# Swapping residues in an antibody against GroES

The target is the co-chaperonin GroES from Streptococcus anginosus.

Target sequence: MLKPLGDRVVLKVEEKEQKVGGFVIAGAGQDATKTAKVVAAGDGIRTLNGELVAPSVKAGDTVLVESHAGIEVKDGEEKYLVVNEANILAIVE

Starting antibody Fv, with heavy (HC) and light (LC) chains each numbered sequentially: VH: EVQLVESGGGLVQPGGSLRLSCAASGFTYSSLSIHWVRQAPGKGLEWVASINTVIDKTYYADSVKGRFTISADTSKNTAYLQMNSLRAEDTAVYYCARRKRSEGLAYWGQGTLVTVSS VL: DIQMTQSPSSLSASVGDRVTITCRASQSIHNFLAWYQQKPGKAPKLLIYSASSLASGVPSRFSGSRSGTDFTLTISSLQPEDFATYYCQQDDSYPYTFGQGTKVEIK

Computed backbone of the complex, before any changes:
Amino acid sequence: MLKPLGDRVVLKVEEKEQKVGGFVIAGAGQDATKTAKVVAAGDGIRTLNGELVAPSVKAGDTVLVESHAGIEVKDGEEKYLVVNEANILAIVE
Amino acid sequence: EVQLVESGGGLVQPGGSLRLSCAASGFTYSSLSIHWVRQAPGKGLEWVASINTVIDKTYYADSVKGRFTISADTSKNTAYLQMNSLRAEDTAVYYCARRKRSEGLAYWGQGTLVTVSS
Amino acid sequence: DIQMTQSPSSLSASVGDRVTITCRASQSIHNFLAWYQQKPGKAPKLLIYSASSLASGVPSRFSGSRSGTDFTLTISSLQPEDFATYYCQQDDSYPYTFGQGTKVEIK
Repeated sequence: MLKPLGDRVVLKVEEKEQKVGGFVIAGAGQDATKTAKVVAAGDGIRTLNGELVAPSVKAGDTVLVESHAGIEVKDGEEKYLVVNEANILAIVE
Repeated sequence: EVQLVESGGGLVQPGGSLRLSCAASGFTYSSLSIHWVRQAPGKGLEWVASINTVIDKTYYADSVKGRFTISADTSKNTAYLQMNSLRAEDTAVYYCARRKRSEGLAYWGQGTLVTVSS
Repeated sequence: DIQMTQSPSSLSASVGDRVTITCRASQSIHNFLAWYQQKPGKAPKLLIYSASSLASGVPSRFSGSRSGTDFTLTISSLQPEDFATYYCQQDDSYPYTFGQGTKVEIK
């Protein structure tokens, strides 16, 4: 189990399935962006005053990231993406 | 007040079609992510389809792929489930539901009954 | 697909009893497990999310826990209004899947 440090976030990239006009589109995951579920988020970054500022995302969130963002990491048979909070474009609700 | 209201259920013959609507109100977010969950009479819950309008992605249970199409009109804050080639096993109460961020499906409509029978 | 095996399928208990319902995932779902309560004729109601977090407005007698791929819903002191069917659900991966349900009858 990866435990991210600072403002790092561990993501599980969602499996792709996209249907447009009644067809499943092959290669939809080659879009400029992808979605992922937050598995874990770091505790945050301390300010100069010593206050801990947690990332804006939390475990369970679905987030939008650029397709090439972050570092791919394998843990057993599972693949994860480790990003900094700044690489997360939006929370998808 | 957060509210989801399903409509469009009814009786239809096998092979027929219906379109369900899920009207959402009271939400402050611009995106509309909606999940359809069905429950056959006397049976458990089954996830059917989901839509994420931010990235235009849809997801389907294997039992409905190729027959059902989920869509949304964000300007009307409404999601739709187009159900084609209906079968008797599609008979169920259909619920629309929405996540409260990381909390799973916190918001549910009242359900609409679809009966597929000769 | 991730199968969620829920047990027992039904149980009877008295008011005040401690009730435990279990759900086992066929593979890792991390903490992405929710518990729902459903009363006859009503939509499901979210009780627990992320395996152990209590949803807003849910009484503190409800709690959830995880051990690996085994998840537990506990009602510490059963009340008459807890008569319902309970479902676990994973939202780790599509297709999302529910357990078969546990009917709780109060005797």

All structures and outcomes here are computed predictions, and none has been checked by experiment.

Trial 1. Does swapping HC Ser33 to Tyr compromise recognition of the target? Prediction: yes, recognition is compromised. In the starting design, this CDR-H1 serine only grazes the target's Val92 and Glu93. The tyrosine variant cannot be placed reliably, perhaps because the spot has little room for a ring. The starting design remains the parent sequence, meaning the best so far, on which the next swap is made.

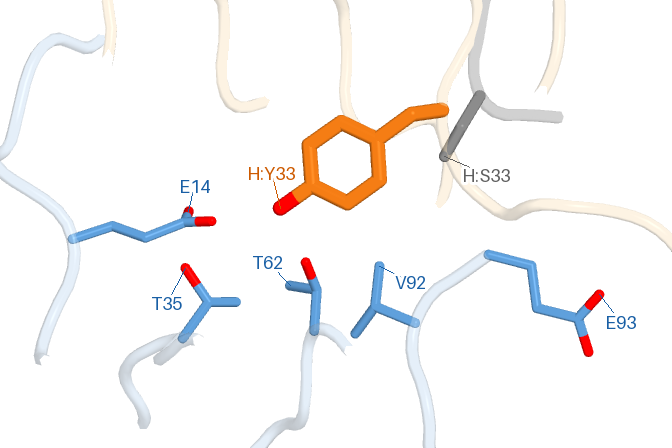
HC Ser33 to Tyr, overlaid on the parent's pose near target Val92 and Glu93, with the old side chain gray, the new one orange and target residues blue. Only one of the repeated predictions is pictured each time, with dashes for its possible hydrogen bonds; the text goes by what most predictions agree on, which may be fewer bonds.

Trial 2. Is the HC Asn52 to Arg variant a weaker or stronger partner for the target? Prediction: stronger, it appears. In CDR-H2, the asparagine just brushes the target's Thr35 and Val92, whereas arginine packs against its Thr62 and hydrogen-bonds to it. HC Ile55 also settles against target Val92, although LC Asp91 loses its salt bridge to target Lys37. Arginine's reach probably helps, and the swap joins the parent sequence.

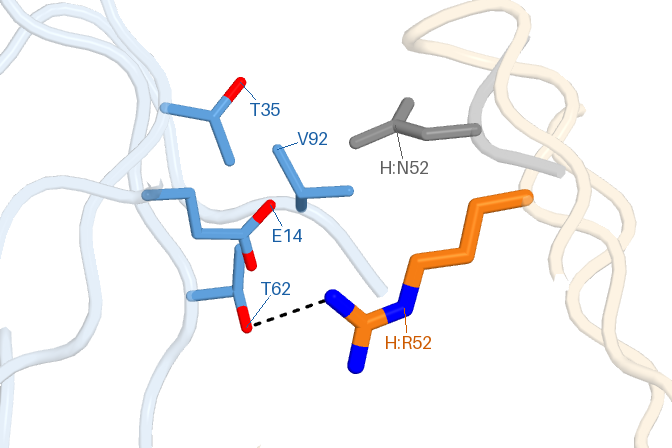
HC Asn52 to Arg, with target Glu14, Thr35, Thr62 and Val92.

Trial 3. Is pairing HC Ser33 to Asp with LC Phe32 to Trp a neutral change for binding? Prediction: no, it's highly detrimental. In the parent, HC Ser33 now hydrogen-bonds to the backbone of target Glu93, and LC Phe32 in CDR-L1 rests on target Lys37 and Gly60. The variant has no dependable pose. Aspartate might repel the glutamate, or tryptophan might be too bulky, but their effects cannot be separated. Both are dropped.

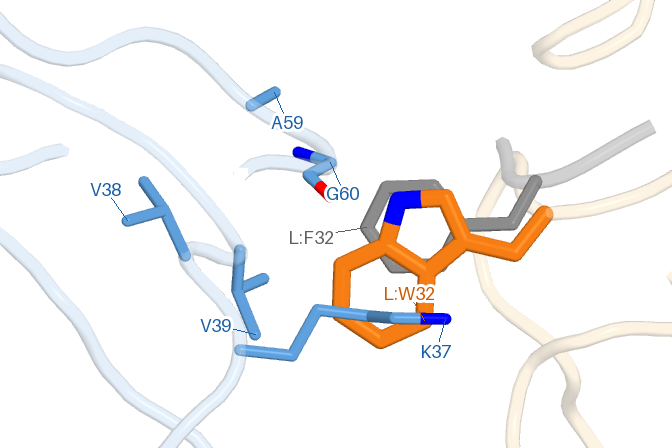
LC Phe32 to Trp, with target Lys37, Val38, Val39, Ala59 and Gly60.

Trial 4. Does LC Tyr49 to Leu give better affinity than the parent sequence has? Prediction: no, poorer affinity. This framework tyrosine has no lasting contact with the target, yet the leucine variant's placement is uncertain. The contacts don't explain the loss, and the tyrosine stays.

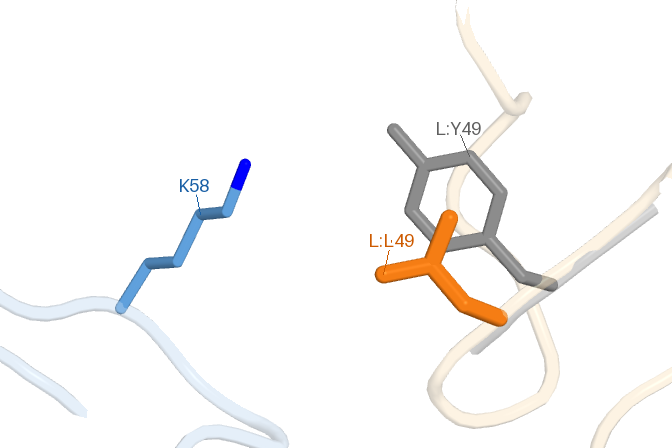
LC Tyr49 to Leu, with target Lys58.

Trial 5. What does HC Arg101 to Tyr mean for binding? Prediction: reduced binding. This CDR-H3 arginine forms a salt bridge with the target's Asp61, hydrogen-bonds to the backbone of its Ser56 and lies against its Lys58. With tyrosine, no clear binding arrangement emerges. A neutral ring probably cannot replace arginine's charged, hydrogen-bonding tip, so the parent is unchanged.

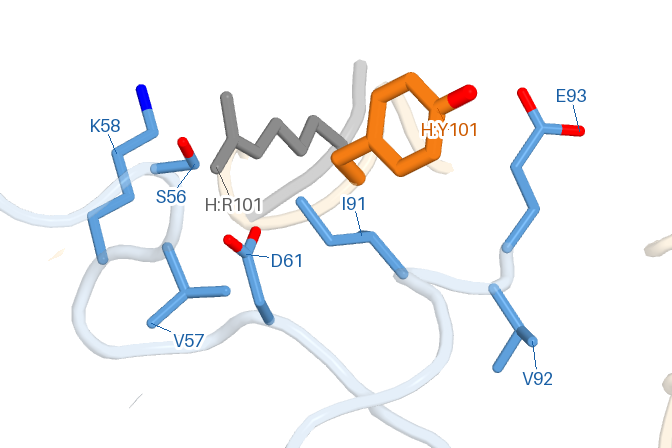
HC Arg101 to Tyr, with target residues including Ser56, Lys58 and Asp61.

Trial 6. Does LC Tyr94 to Phe compromise recognition of the target? Prediction: no, recognition improves. The CDR-L3 tyrosine has no stable contact, while phenylalanine lightly touches target Glu14. The salt bridge from LC Asp91 to target Lys37 also returns, though HC Arg99 comes near that lysine's like charge. Removing the hydroxyl may let the ring sit more comfortably, but so faint a contact explains little. The swap is carried forward.

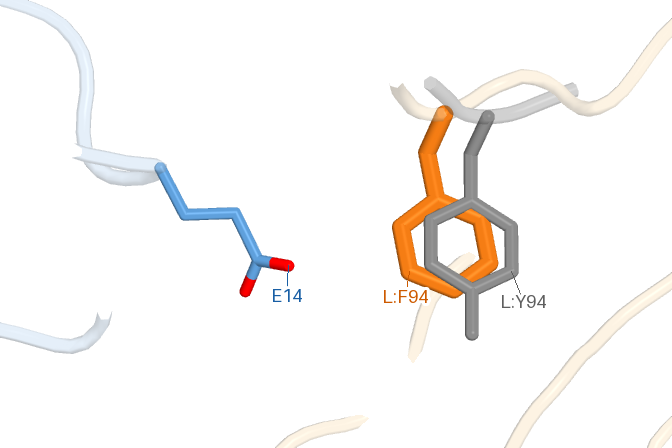
LC Tyr94 to Phe, with target Glu14.

Trial 7. Is the HC Arg101 to Lys variant a weaker or stronger partner? Prediction: much weaker, it appears. Lysine keeps the positive charge, yet the variant finds no convincing position on the target. Together with the tyrosine result, this suggests that engaging both target Asp61 and the target's Ser56 backbone takes arginine's long reach and broad guanidinium group. Arginine is retained.

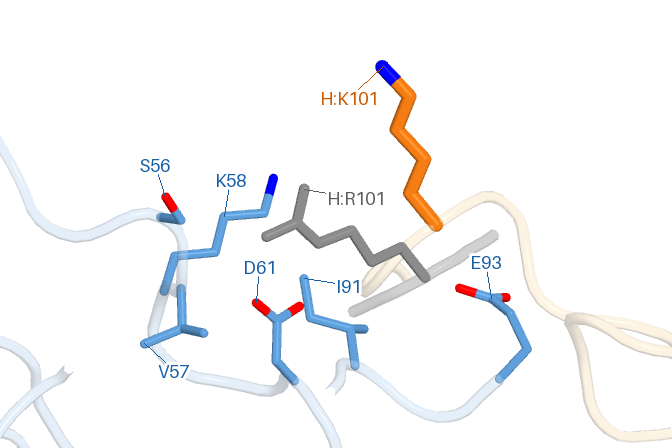
HC Arg101 to Lys, overlaid on the parent's pose, with target Ser56, Lys58 and Asp61.

Trial 8. Is returning HC Arg52 to Asn neutral as far as binding goes? Prediction: no, it's very detrimental. In the current parent, the arginine makes a salt bridge with target Glu14, hydrogen-bonds to target Thr62 and packs on target Val92. The reverted design has no trustworthy pose. Asparagine is short and uncharged, so it presumably cannot stand in, and HC Arg52 stays.

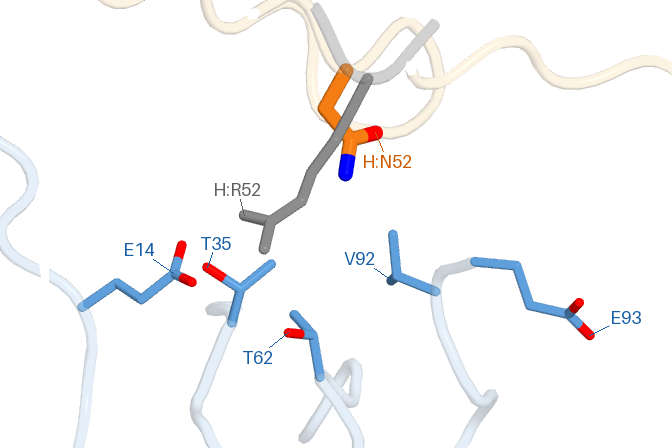
HC Arg52 to Asn, with target Glu14, Thr35, Thr62, Val92 and Glu93.

Trial 9. Does HC Ser33 to Pro give better affinity than the parent sequence has? Prediction: no, far poorer affinity. Serine hydrogen-bonds to the backbone of target Glu93, whereas proline has no hydrogen to donate and constrains the loop. The variant's position is unresolved, and it is set aside. Taken with the earlier swaps here, this hints that the site suits a small, neutral, adaptable residue.

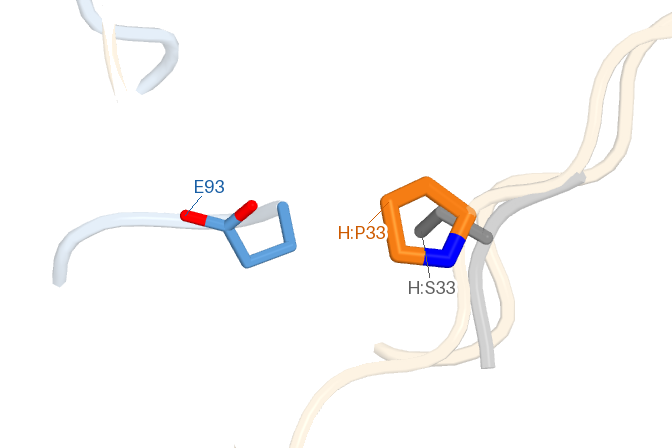
HC Ser33 to Pro, overlaid on the parent's pose, with target Glu93.

Trial 10. What do HC Arg99 to His and LC Asp92 to Leu together mean for binding? Prediction: enhanced binding. In CDR-H3, the arginine sits near the like charge of target Lys37, while the mostly neutral histidine only skims that lysine and target Glu93. In CDR-L3, aspartate's salt bridge and backbone hydrogen bond to target Lys12 give way to leucine packing on target Lys12 and Lys37.

Less repulsion could help, as could nonpolar contact with the lysines' hydrocarbon stems, but neither swap can be credited alone. Both enter the parent sequence, even though HC Ser33 and HC Arg52 lose their hydrogen bonds to target Glu93 and Thr62, respectively.

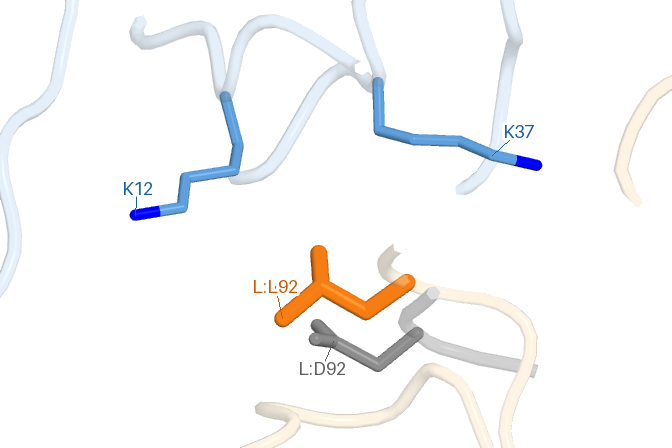
LC Asp92 to Leu, with target Lys12 and Lys37.

Trial 11. Does HC Lys57 to Trp compromise recognition of the target? Prediction: no, recognition improves. This CDR-H2 lysine forms salt bridges with the target's Glu15 and Asp31. Tryptophan instead lies against the target's Lys16, Asp31 and Lys34. HC Tyr59 gains a hydrogen bond to the target's Glu15 backbone and packs on its Glu17, while HC Arg98 pairs with target Glu93. Water competes with exposed salt bridges, so a broad ring covering these side chains may be worth more. The swap is kept.

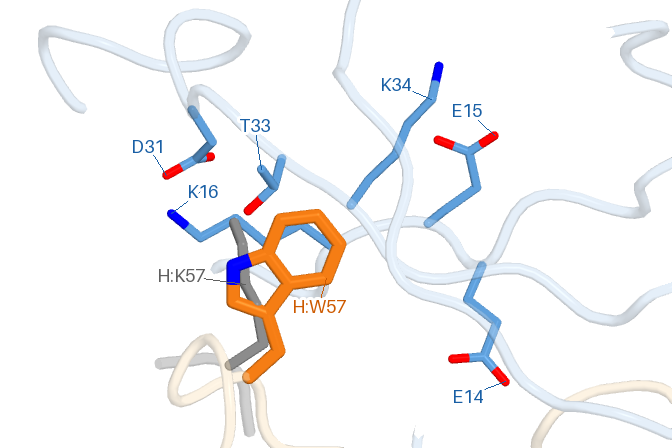
HC Lys57 to Trp, with target residues including Glu15, Lys16, Asp31 and Lys34.

Trial 12. Is the LC Tyr96 to Arg variant a weaker or stronger partner? Prediction: weaker, it appears. The CDR-L3 tyrosine makes only glancing contact with target Glu14 and Lys37. Arginine brings a positive charge near that lysine without gaining a salt bridge, and HC Trp57 loses its packing on target Asp31 and Lys34. Uncompensated repulsion is a plausible cause, and the parent keeps its tyrosine.

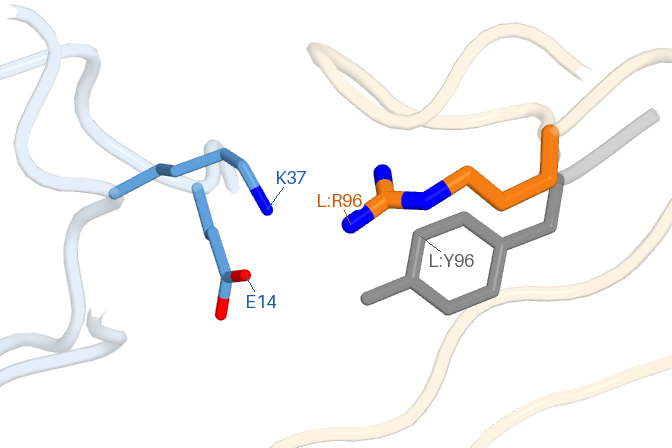
LC Tyr96 to Arg, with target Glu14 and Lys37.

Trial 13. Is HC Arg98 to Lys a neutral change for binding? Prediction: yes, about neutral. In CDR-H3, arginine's salt bridge to target Glu93 is replaced by a hydrogen bond from lysine to the same residue's backbone. Either long, basic side chain seems to serve here, unlike at HC position 101. With no clear gain, the parent stands.

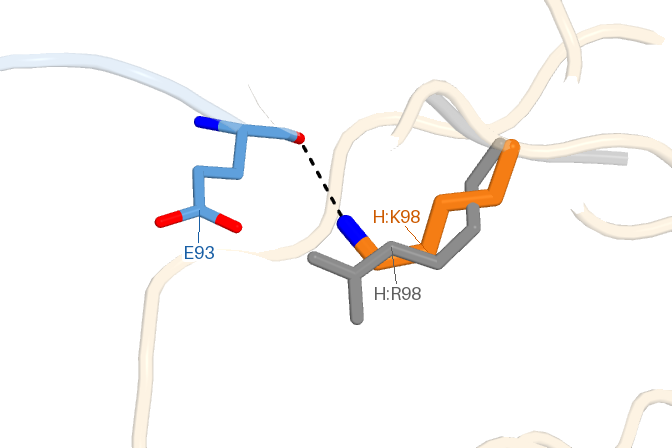
HC Arg98 to Lys, with target Glu93.

Trial 14. Does LC Phe94 to Asn give better affinity than the parent sequence has? Prediction: no, much poorer affinity. Phenylalanine now packs against target Glu14, which asparagine hardly reaches. LC Tyr96 gains a hydrogen bond to that glutamate, but HC Trp57 loses target Asp31 and Lys34, and HC Tyr59 loses its bond to the target's Glu15 backbone. Since phenylalanine also outperforms tyrosine, a wholly nonpolar ring seems to suit this spot, and it stays.

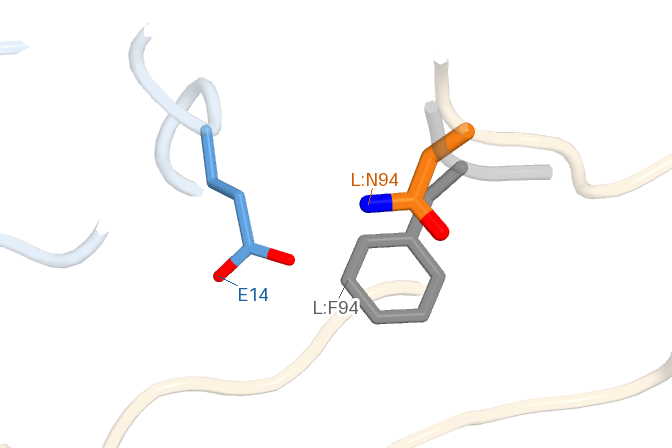
LC Phe94 to Asn, with target Glu14.

Trial 15. What does HC Arg52 to Phe mean for binding? Prediction: sharply reduced binding. Phenylalanine packs on the target's Glu14, Thr35, Thr62 and Val92 and removes a like charge near its Lys37. However, it gives up arginine's salt bridge to target Glu14, and HC Arg98 loses its own to target Glu93. Packing apparently cannot replace a long, charged, polar side chain here, so the swap is dropped.

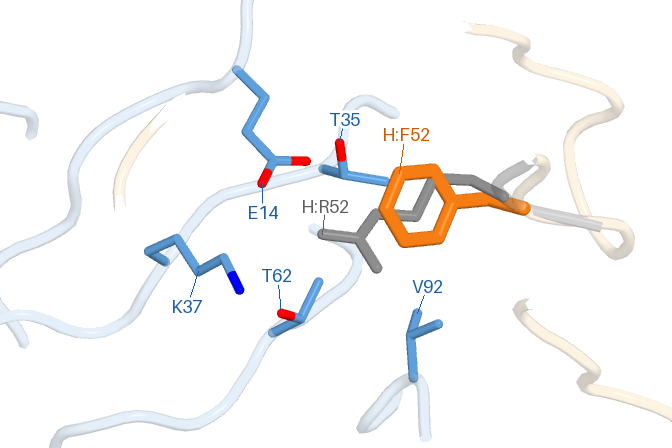
HC Arg52 to Phe, with target Glu14, Thr35, Lys37, Thr62 and Val92.

Trial 16. Does LC Phe32 to Pro compromise recognition of the target? Prediction: yes, recognition is compromised. The phenylalanine ring covers the target's Lys37, Val38 and Val39, along with its Gly60. Proline keeps no consistent contact, probably because it is too short to span this patch, and it may also reshape CDR-L1. New packing by HC Ser102 on target Lys58 and Asp61 evidently does not compensate. Phenylalanine is retained.

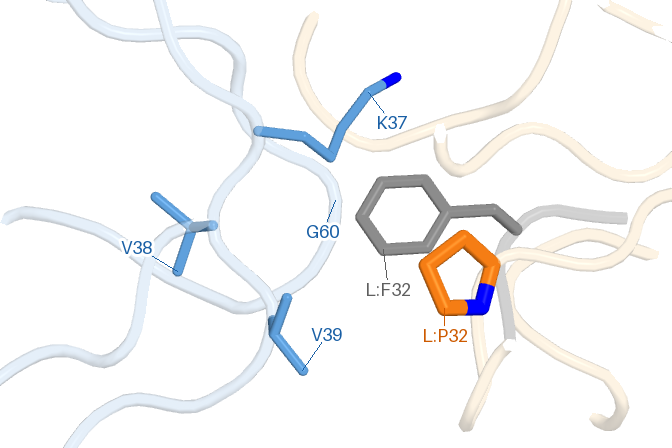
LC Phe32 to Pro, with target Lys37, Val38, Val39 and Gly60.

Trial 17. In the current parent, does HC Arg52 to Asn make a weaker or stronger partner? Prediction: far weaker, it appears. The salt bridge to target Glu14 disappears, leaving asparagine in only faint contact with target Thr35 and Val92. LC Phe94 also loses its packing on target Glu14, and HC Ile55 its packing on target Lys34. The arginine may help hold these neighbors in place, and it stays.

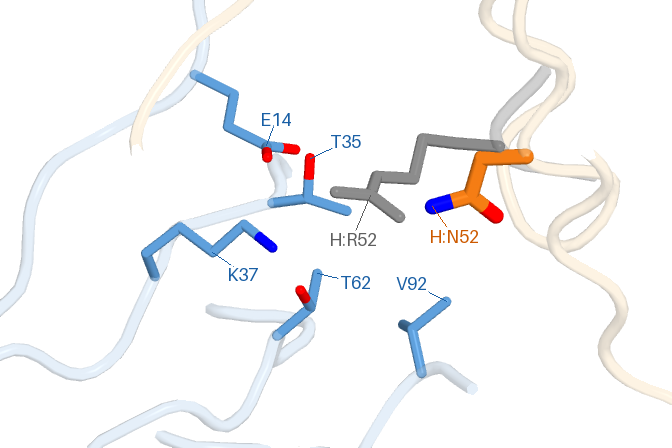
HC Arg52 to Asn, with target Glu14, Thr35, Lys37, Thr62 and Val92.

The best design overall comes from trial 11 and carries HC Asn52 to Arg, HC Lys57 to Trp, HC Arg99 to His, LC Asp92 to Leu and LC Tyr94 to Phe. It is predicted to bind far better than the starting design, and its interface is modelled with confidence.

Final sequence: VH: EVQLVESGGGLVQPGGSLRLSCAASGFTYSSLSIHWVRQAPGKGLEWVASIRTVIDWTYYADSVKGRFTISADTSKNTAYLQMNSLRAEDTAVYYCARHKRSEGLAYWGQGTLVTVSS VL: DIQMTQSPSSLSASVGDRVTITCRASQSIHNFLAWYQQKPGKAPKLLIYSASSLASGVPSRFSGSRSGTDFTLTISSLQPEDFATYYCQQDLSFPYTFGQGTKVEIK

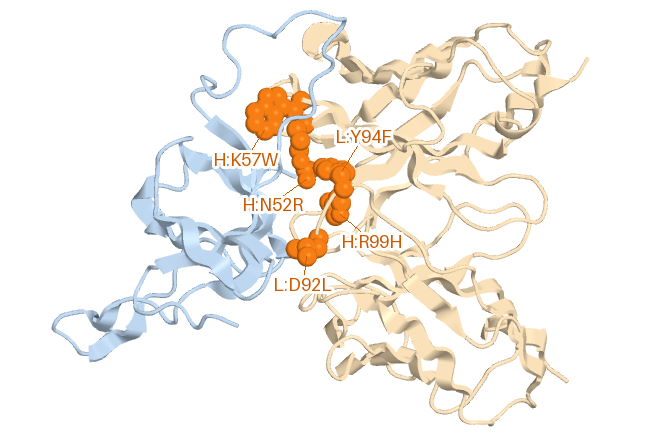
The whole final complex, with the target pale blue, the binder pale orange and side chains that differ from the start shown as orange spheres.

So what does this target want from a binder? The predictions favor arginine at HC 52, facing target Glu14, and at HC 101, linking target Asp61 with the target's Ser56 backbone. At HC 98, either arginine or lysine can meet target Glu93.

Around these polar contacts, they favor aromatic rings: tryptophan at HC 57 against target Lys16, Asp31 and Lys34, phenylalanine at LC 94 against target Glu14, and phenylalanine at LC 32 across target Lys37 to Val39 and Gly60. Histidine at HC 99 and leucine at LC 92 are favored as a pair. The modelled interface also draws on positions never varied, including HC Val54 on target Leu64 and Val92, HC Ile55 on target Lys34 and Thr35, and LC His30 on target Tyr80.

The predictions argue against bulk or proline in place of HC Ser33, replacing LC Tyr49 with leucine, shrinking the rings at LC 32 and 94, and adding positive charge near target Lys37 without an acidic partner. They also disfavor trading away HC Arg52 or HC Arg101, even for a residue that offers more packing or the same charge.